Researcher: The target is a STAS domain-containing protein from Georgenia: MARAQEAGWVSVLASETATRLVLTGELDEAVIHDLRAAVDAAARRALPTEIDARNVTFMDSSSVAALTRLAARLSTRPRLIEPPELLRFLLDVTKLDEAMDVVEQDPGFVGEPLHRKPDVTPA

The starting design is an 88-residue minibinder: EEIIRFPNFTLSELRDYFRSNGFYSFLALFFGAAADDIESEDYFEFFARLVDEYDDDFFDNFSWRIRPSPEFNDGGEQLYDLTIIIRR

How does it sit?

Modeller: Binder helix 1 rests against target F89 and V93, helices 3 and 4 reach target A65, R69 and R36, and strand 2 makes backbone hydrogen bonds with target S61. Every structure and outcome here is a model's prediction, untested by experiment.

Researcher: In the first trial, would F23P+E41S+S63R+W64V outcompete the starting design?

Modeller: Plausibly yes, so it becomes the parent, the best design so far. On strand 2, S63 only grazes the target, whereas R63 forms salt bridges with target E29 and D60, probably suiting that acidic patch. V64 gives up tryptophan's packing but keeps the backbone bonds. Both loop mutations lack steady contacts, and the pose shifts, so credit is uncertain.

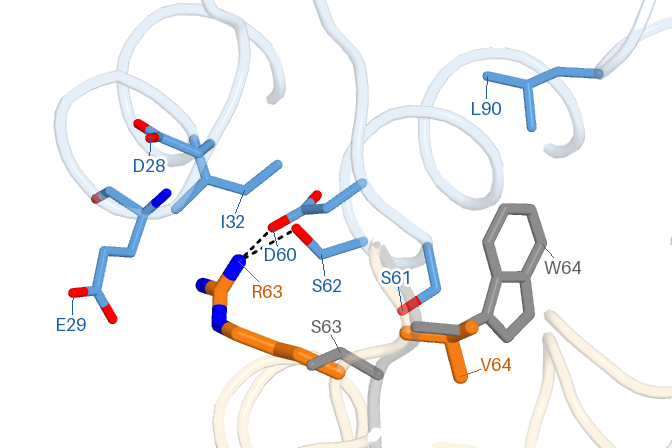
W64V and S63R near target E29, D60 and S61, with old side chains gray, new ones orange and target residues blue. Each close-up shows one of several predicted models, with close polar atoms joined by dashes; the text counts only contacts that most of the models share.

Researcher: Does F26H+L27M+F31Y+I66V damage the interface?

Modeller: Yes, binding likely suffers. On helix 2, H26 loses phenylalanine's packing against target V93 and T94, and Y31 loses target V64. More polar rings may suit this largely nonpolar surface less well.

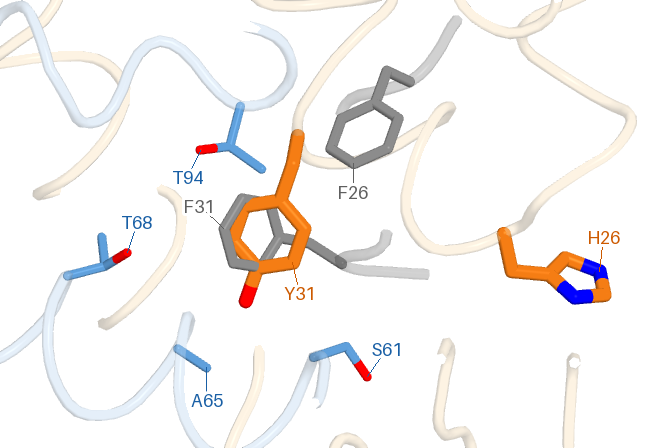
F31Y and F26H near target A65 and T94, with the old binder laid onto the new pose.

Researcher: Does F26L+Y43F+R67K bind more tightly or more loosely than the parent?

Modeller: Neither; predicted binding is about equal, and the parent stays. L26 still covers target V93, F43 on helix 3 still meets target K95, and K67 preserves strand 2's salt bridge to target E26. Each seems to retain the chemistry its contact needs.

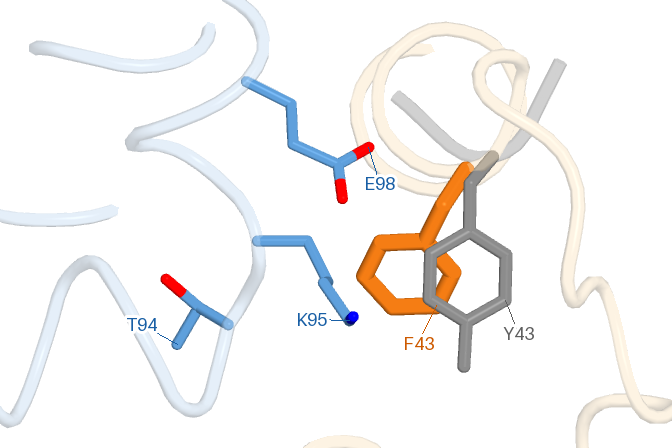
Y43F beside target T94, K95 and E98.

Researcher: Does L11I+S40D+R63S leave the target bound more firmly?

Modeller: No, less firmly in the prediction. S63 gives up the bridges to target E29 and D60, which supports a role for arginine here. However, I11 on helix 1 also loses target E85 and L86, so the cost may be shared.

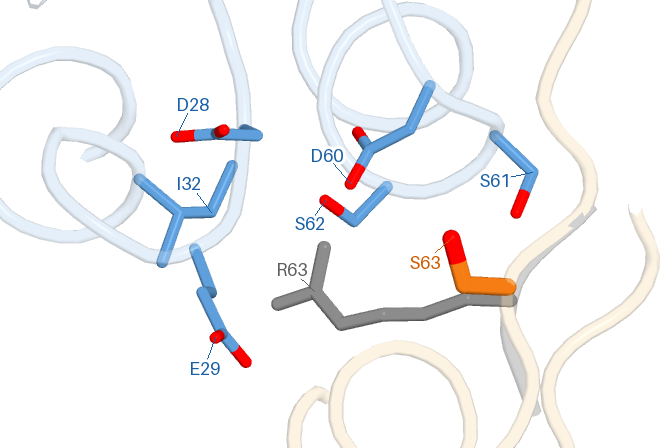
R63S beside target E29, D60 and S62.

Researcher: Is F30V+D52H+D56N better, worse or the same for binding?

Modeller: Predicted to be worse. F30 on helix 2 spreads across target V64, L90 and T94, a patch valine seems too short to reach. On helix 4, neutral N56 replaces the salt bridges to target R36 and R69 with hydrogen bonds, which are probably weaker.

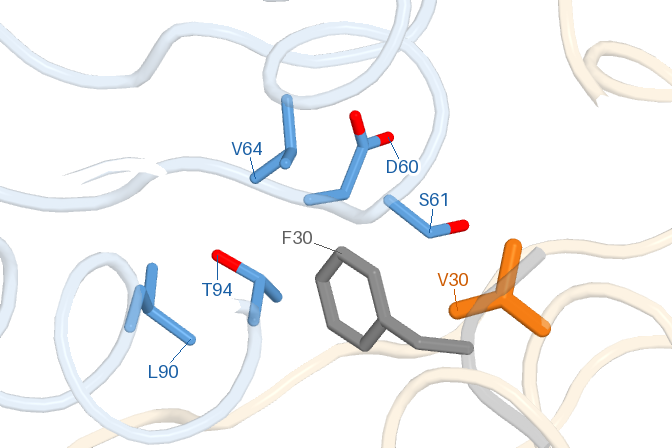
F30V facing target S61, V64, L90 and T94.

Researcher: Would F47L+R65E+R88N outcompete the parent?

Modeller: Plausibly it would, and it takes over as parent. On helix 3, L47 packs against target T68 and T94, where F47 has no steady contact in the parent, which may help. E65 on strand 2 still meets target F58 but puts negative charge near target D60, so the contacts explain the gain only partly.

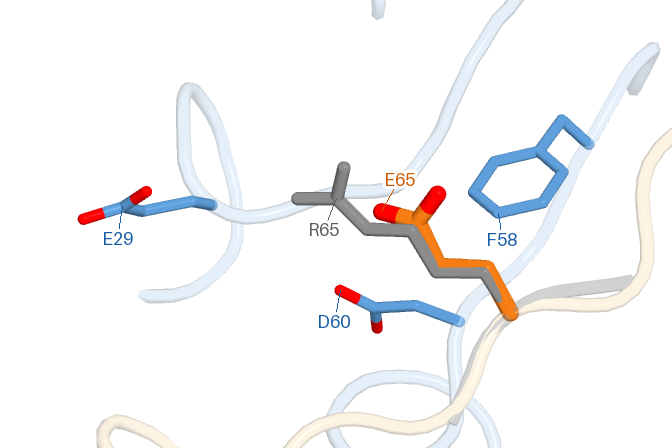
R65E near target E29, F58 and D60.

Researcher: Does L11I+L27I+D55Y+D60R harm the interface?

Modeller: Yes, binding likely suffers badly. Replacing the binder's D60 on helix 4 removes a salt bridge to target R36, and arginine presumably suits that positive neighbour poorly. Y55, in a loop, picks up target R36, but two binder backbone bonds to target R69 disappear.

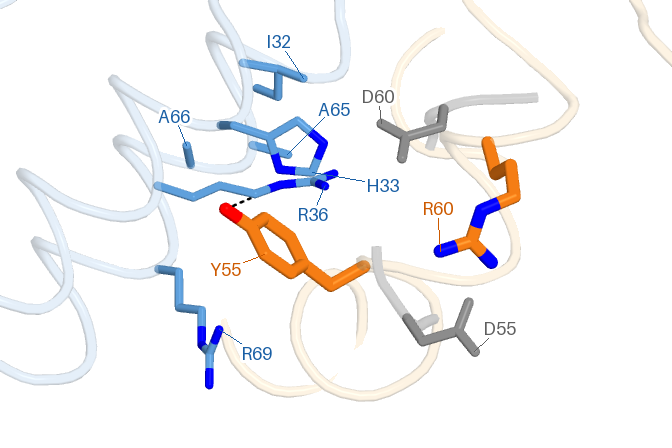
D55Y and D60R near target R36 and R69.

Researcher: Is A28G+A35D+V64T a tighter or looser binder?

Modeller: Much tighter, by prediction, making it the new parent. T64 adds a hydroxyl while keeping valine's backbone bonds to target S61; neither G28 on helix 2 nor D35 in a loop makes steady contact. Elsewhere, binder R15 and F18 gain target V93, and binder Y24 gains target K95. The mutated residues' own contacts don't explain so large a gain.

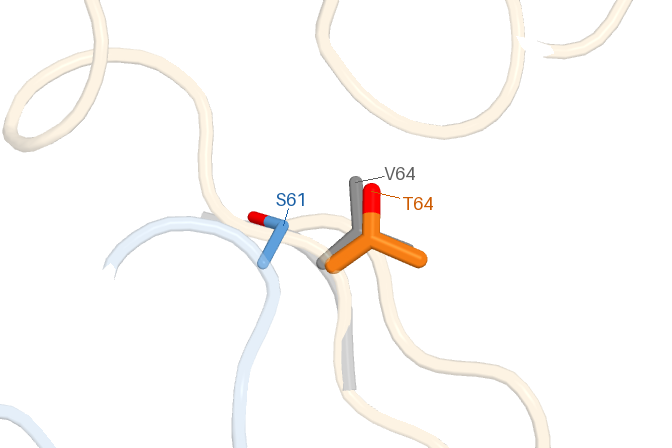
V64T beside target S61.

Researcher: Does F31P+L50V+T64V hold the target more firmly?

Modeller: No, the predicted hold is weaker. P31 loses packing on target S61, V64, A65 and T94, and proline may disturb helix 2. V50 on helix 3 loses target T68 and R69. With those losses alongside it, the return to V64 cannot tell us threonine's worth.

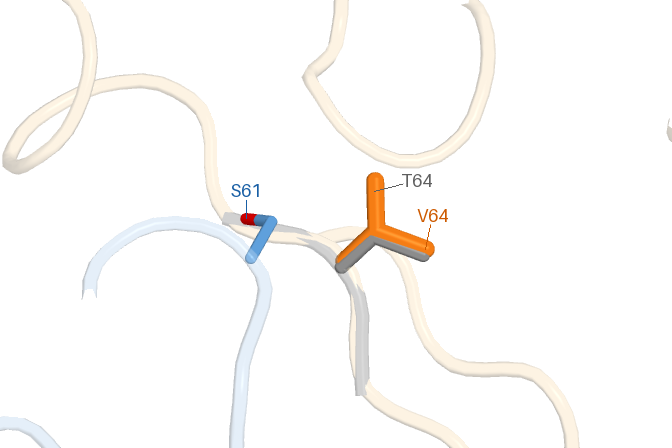
T64V next to target S61.

Researcher: Is P23H+F46Y+I66T better, worse or the same?

Modeller: Far worse, according to the prediction. I66 on strand 2 packs against target F89, whereas the smaller, polar threonine only brushes that hydrophobic patch. Binder positions 23 and 46 have little contact to lose, so I suspect I66T most.

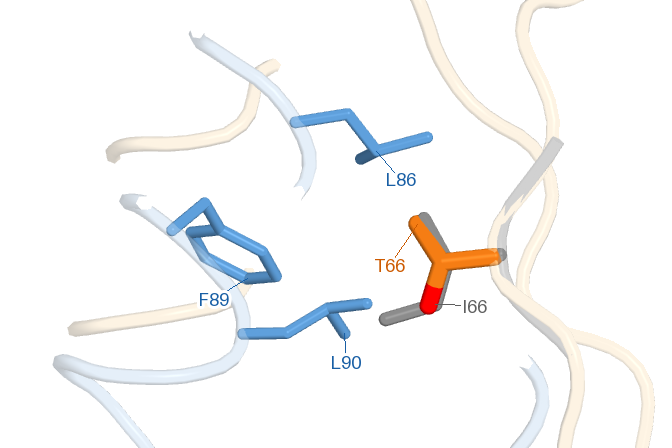
I66T facing target L86, F89 and L90.

Researcher: Would F31L+F59M+I66L beat the parent for the target?

Modeller: No, plausibly it would lose heavily. L31 drops target S61 and T94, and M59 on helix 4 drops target R69, although L66 adds target L86. Hydrophobicity alone seems insufficient; the broad phenylalanine rings may fit better.

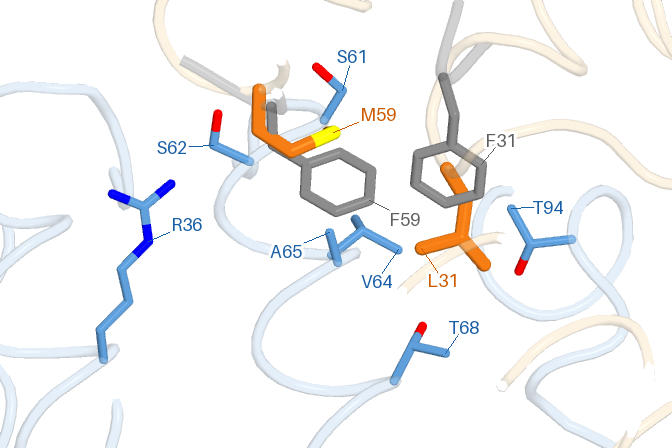
F31L and F59M around target S62, V64, A65 and T94.

Researcher: Does L11N+R15Q+E65M weaken the interface?

Modeller: Yes, likely severely, and the pose shifts. On helix 1, neutral Q15 loses the salt bridge to target D92 and packing on target F89, while N11 sets a polar group against that ring. M65 removes the like-charge pairing with target D60, but any benefit appears outweighed.

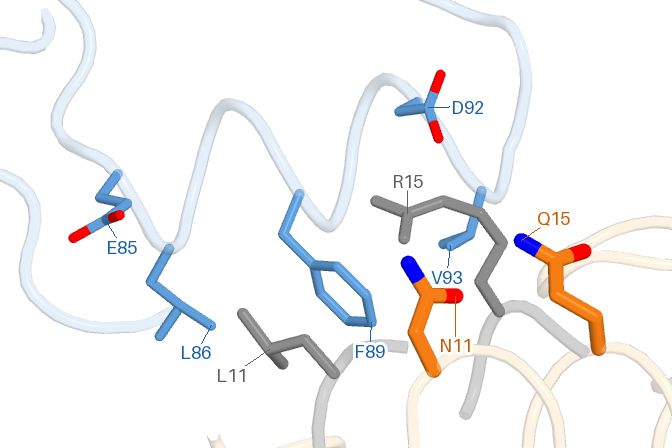
L11N and R15Q near target E85, F89 and D92.

Researcher: Does R19Y+L50Q+F59L tighten or loosen binding?

Modeller: It is expected to loosen it greatly. Y19 trades helix 1's other salt bridge to target D92 for contact with target V93. Q50 loses target T68 and R69, and L59 keeps only target A65, again suggesting that a ring fills this site better.

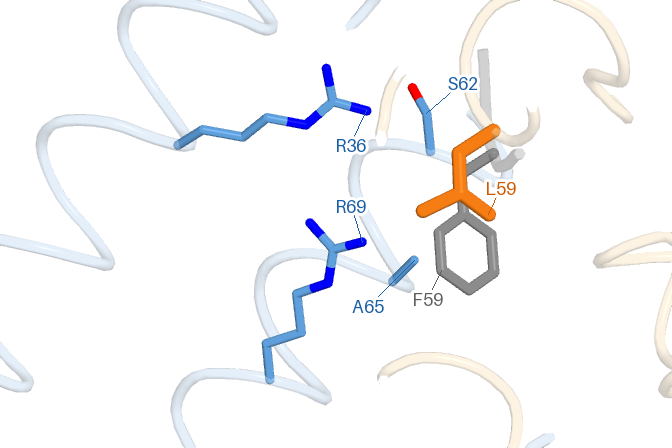
F59L near target S62, A65 and R69.

Researcher: Is the target bound more firmly with L11Y+Y43E+L50I+I66V?

Modeller: No, far less firmly as modelled, in a shifted pose. Y43 lies against target K95, E98 and A99; glutamate loses that packing and probably repels target E98. I50 loses steady contact despite being hydrophobic, hinting that leucine's shape matters.

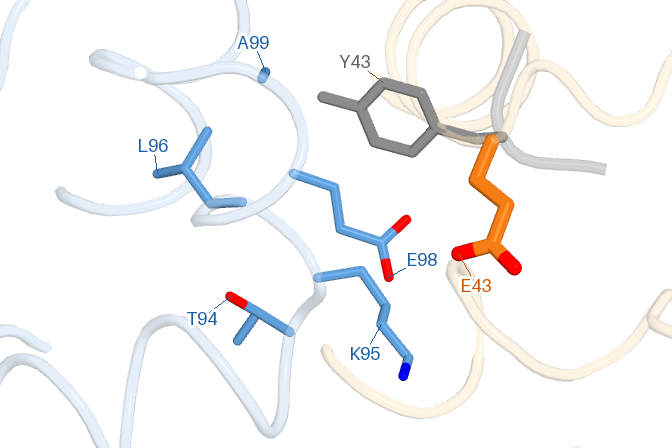
Y43E beside target K95, E98 and A99.

Researcher: Is L11Y+F31Y+I66V better, worse or unchanged?

Modeller: Far worse in predicted binding. The pose shifts and Y31 loses steady contact, perhaps because its hydroxyl fits poorly where phenylalanine packs. Y11 gains a hydrogen bond to target D92 and V66 adds target L90, apparently without compensating.

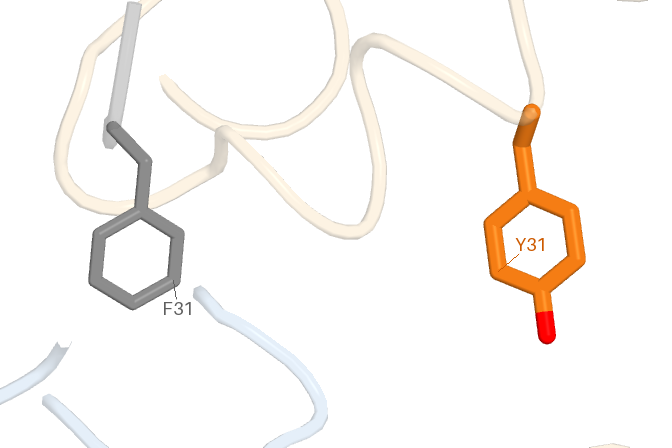
F31Y with the old binder laid onto the new pose and no target residue close enough to draw.

Researcher: Would L11Q+F26S+Y54F outcompete the parent?

Modeller: No, it would plausibly lose by a wide margin. As the pose shifts, S26 exchanges packing on target V93, T94 and K95 for a hydrogen bond to target S61, probably a poor trade. Q11 loses target E85, while F54 keeps its loop's backbone bond to target R69.

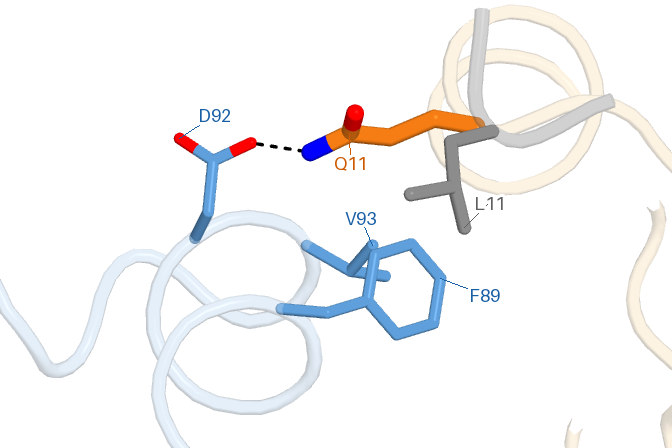
L11Q near target F89, D92 and V93, with the old binder laid onto the new pose.

Researcher: Which design comes out best overall?

Modeller: The one carrying F23P+A28G+A35D+E41S+F47L+S63R+W64T+R65E+R88N, predicted to bind far better than the start, with a confidently modelled interface: EEIIRFPNFTLSELRDYFRSNGPYSFLGLFFGAADDDIESSDYFEFLARLVDEYDDDFFDNFRTEIRPSPEFNDGGEQLYDLTIIIRN

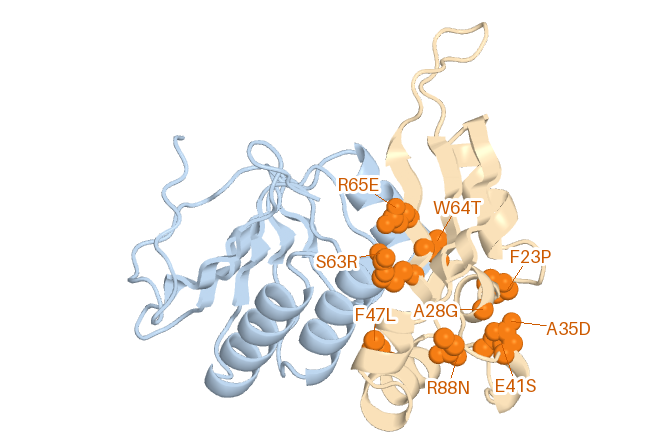
The final complex, with the target pale blue, the binder pale orange and side chains that differ from the start as orange spheres.

Researcher: What does this target want from a binder?

Modeller: The predictions favor hydrophobic cover over target V64, A65, F89, L90, V93 and T94, supplied by binder L11, F30, F31, F59, I66 and phenylalanine or leucine at 26. Binder L50 meets target T68, and an aromatic at 43 meets target K95.

Around that core, they favor complementary charges: binder R15 and R19 for target D92, binder R63 for target E29 and D60, arginine or lysine at 67 for target E26, and binder D56 and D60 for the basic patch of target R36 and R69. Position 64, threonine in the best design, supplies backbone bonds to target S61.

They disfavor shrinking or polarizing the hydrophobic core, breaking those salt bridges, and even similar replacements at binder 11, 31, 50, 59 and 66. Because the mutations come in groups, each individual preference remains an inference.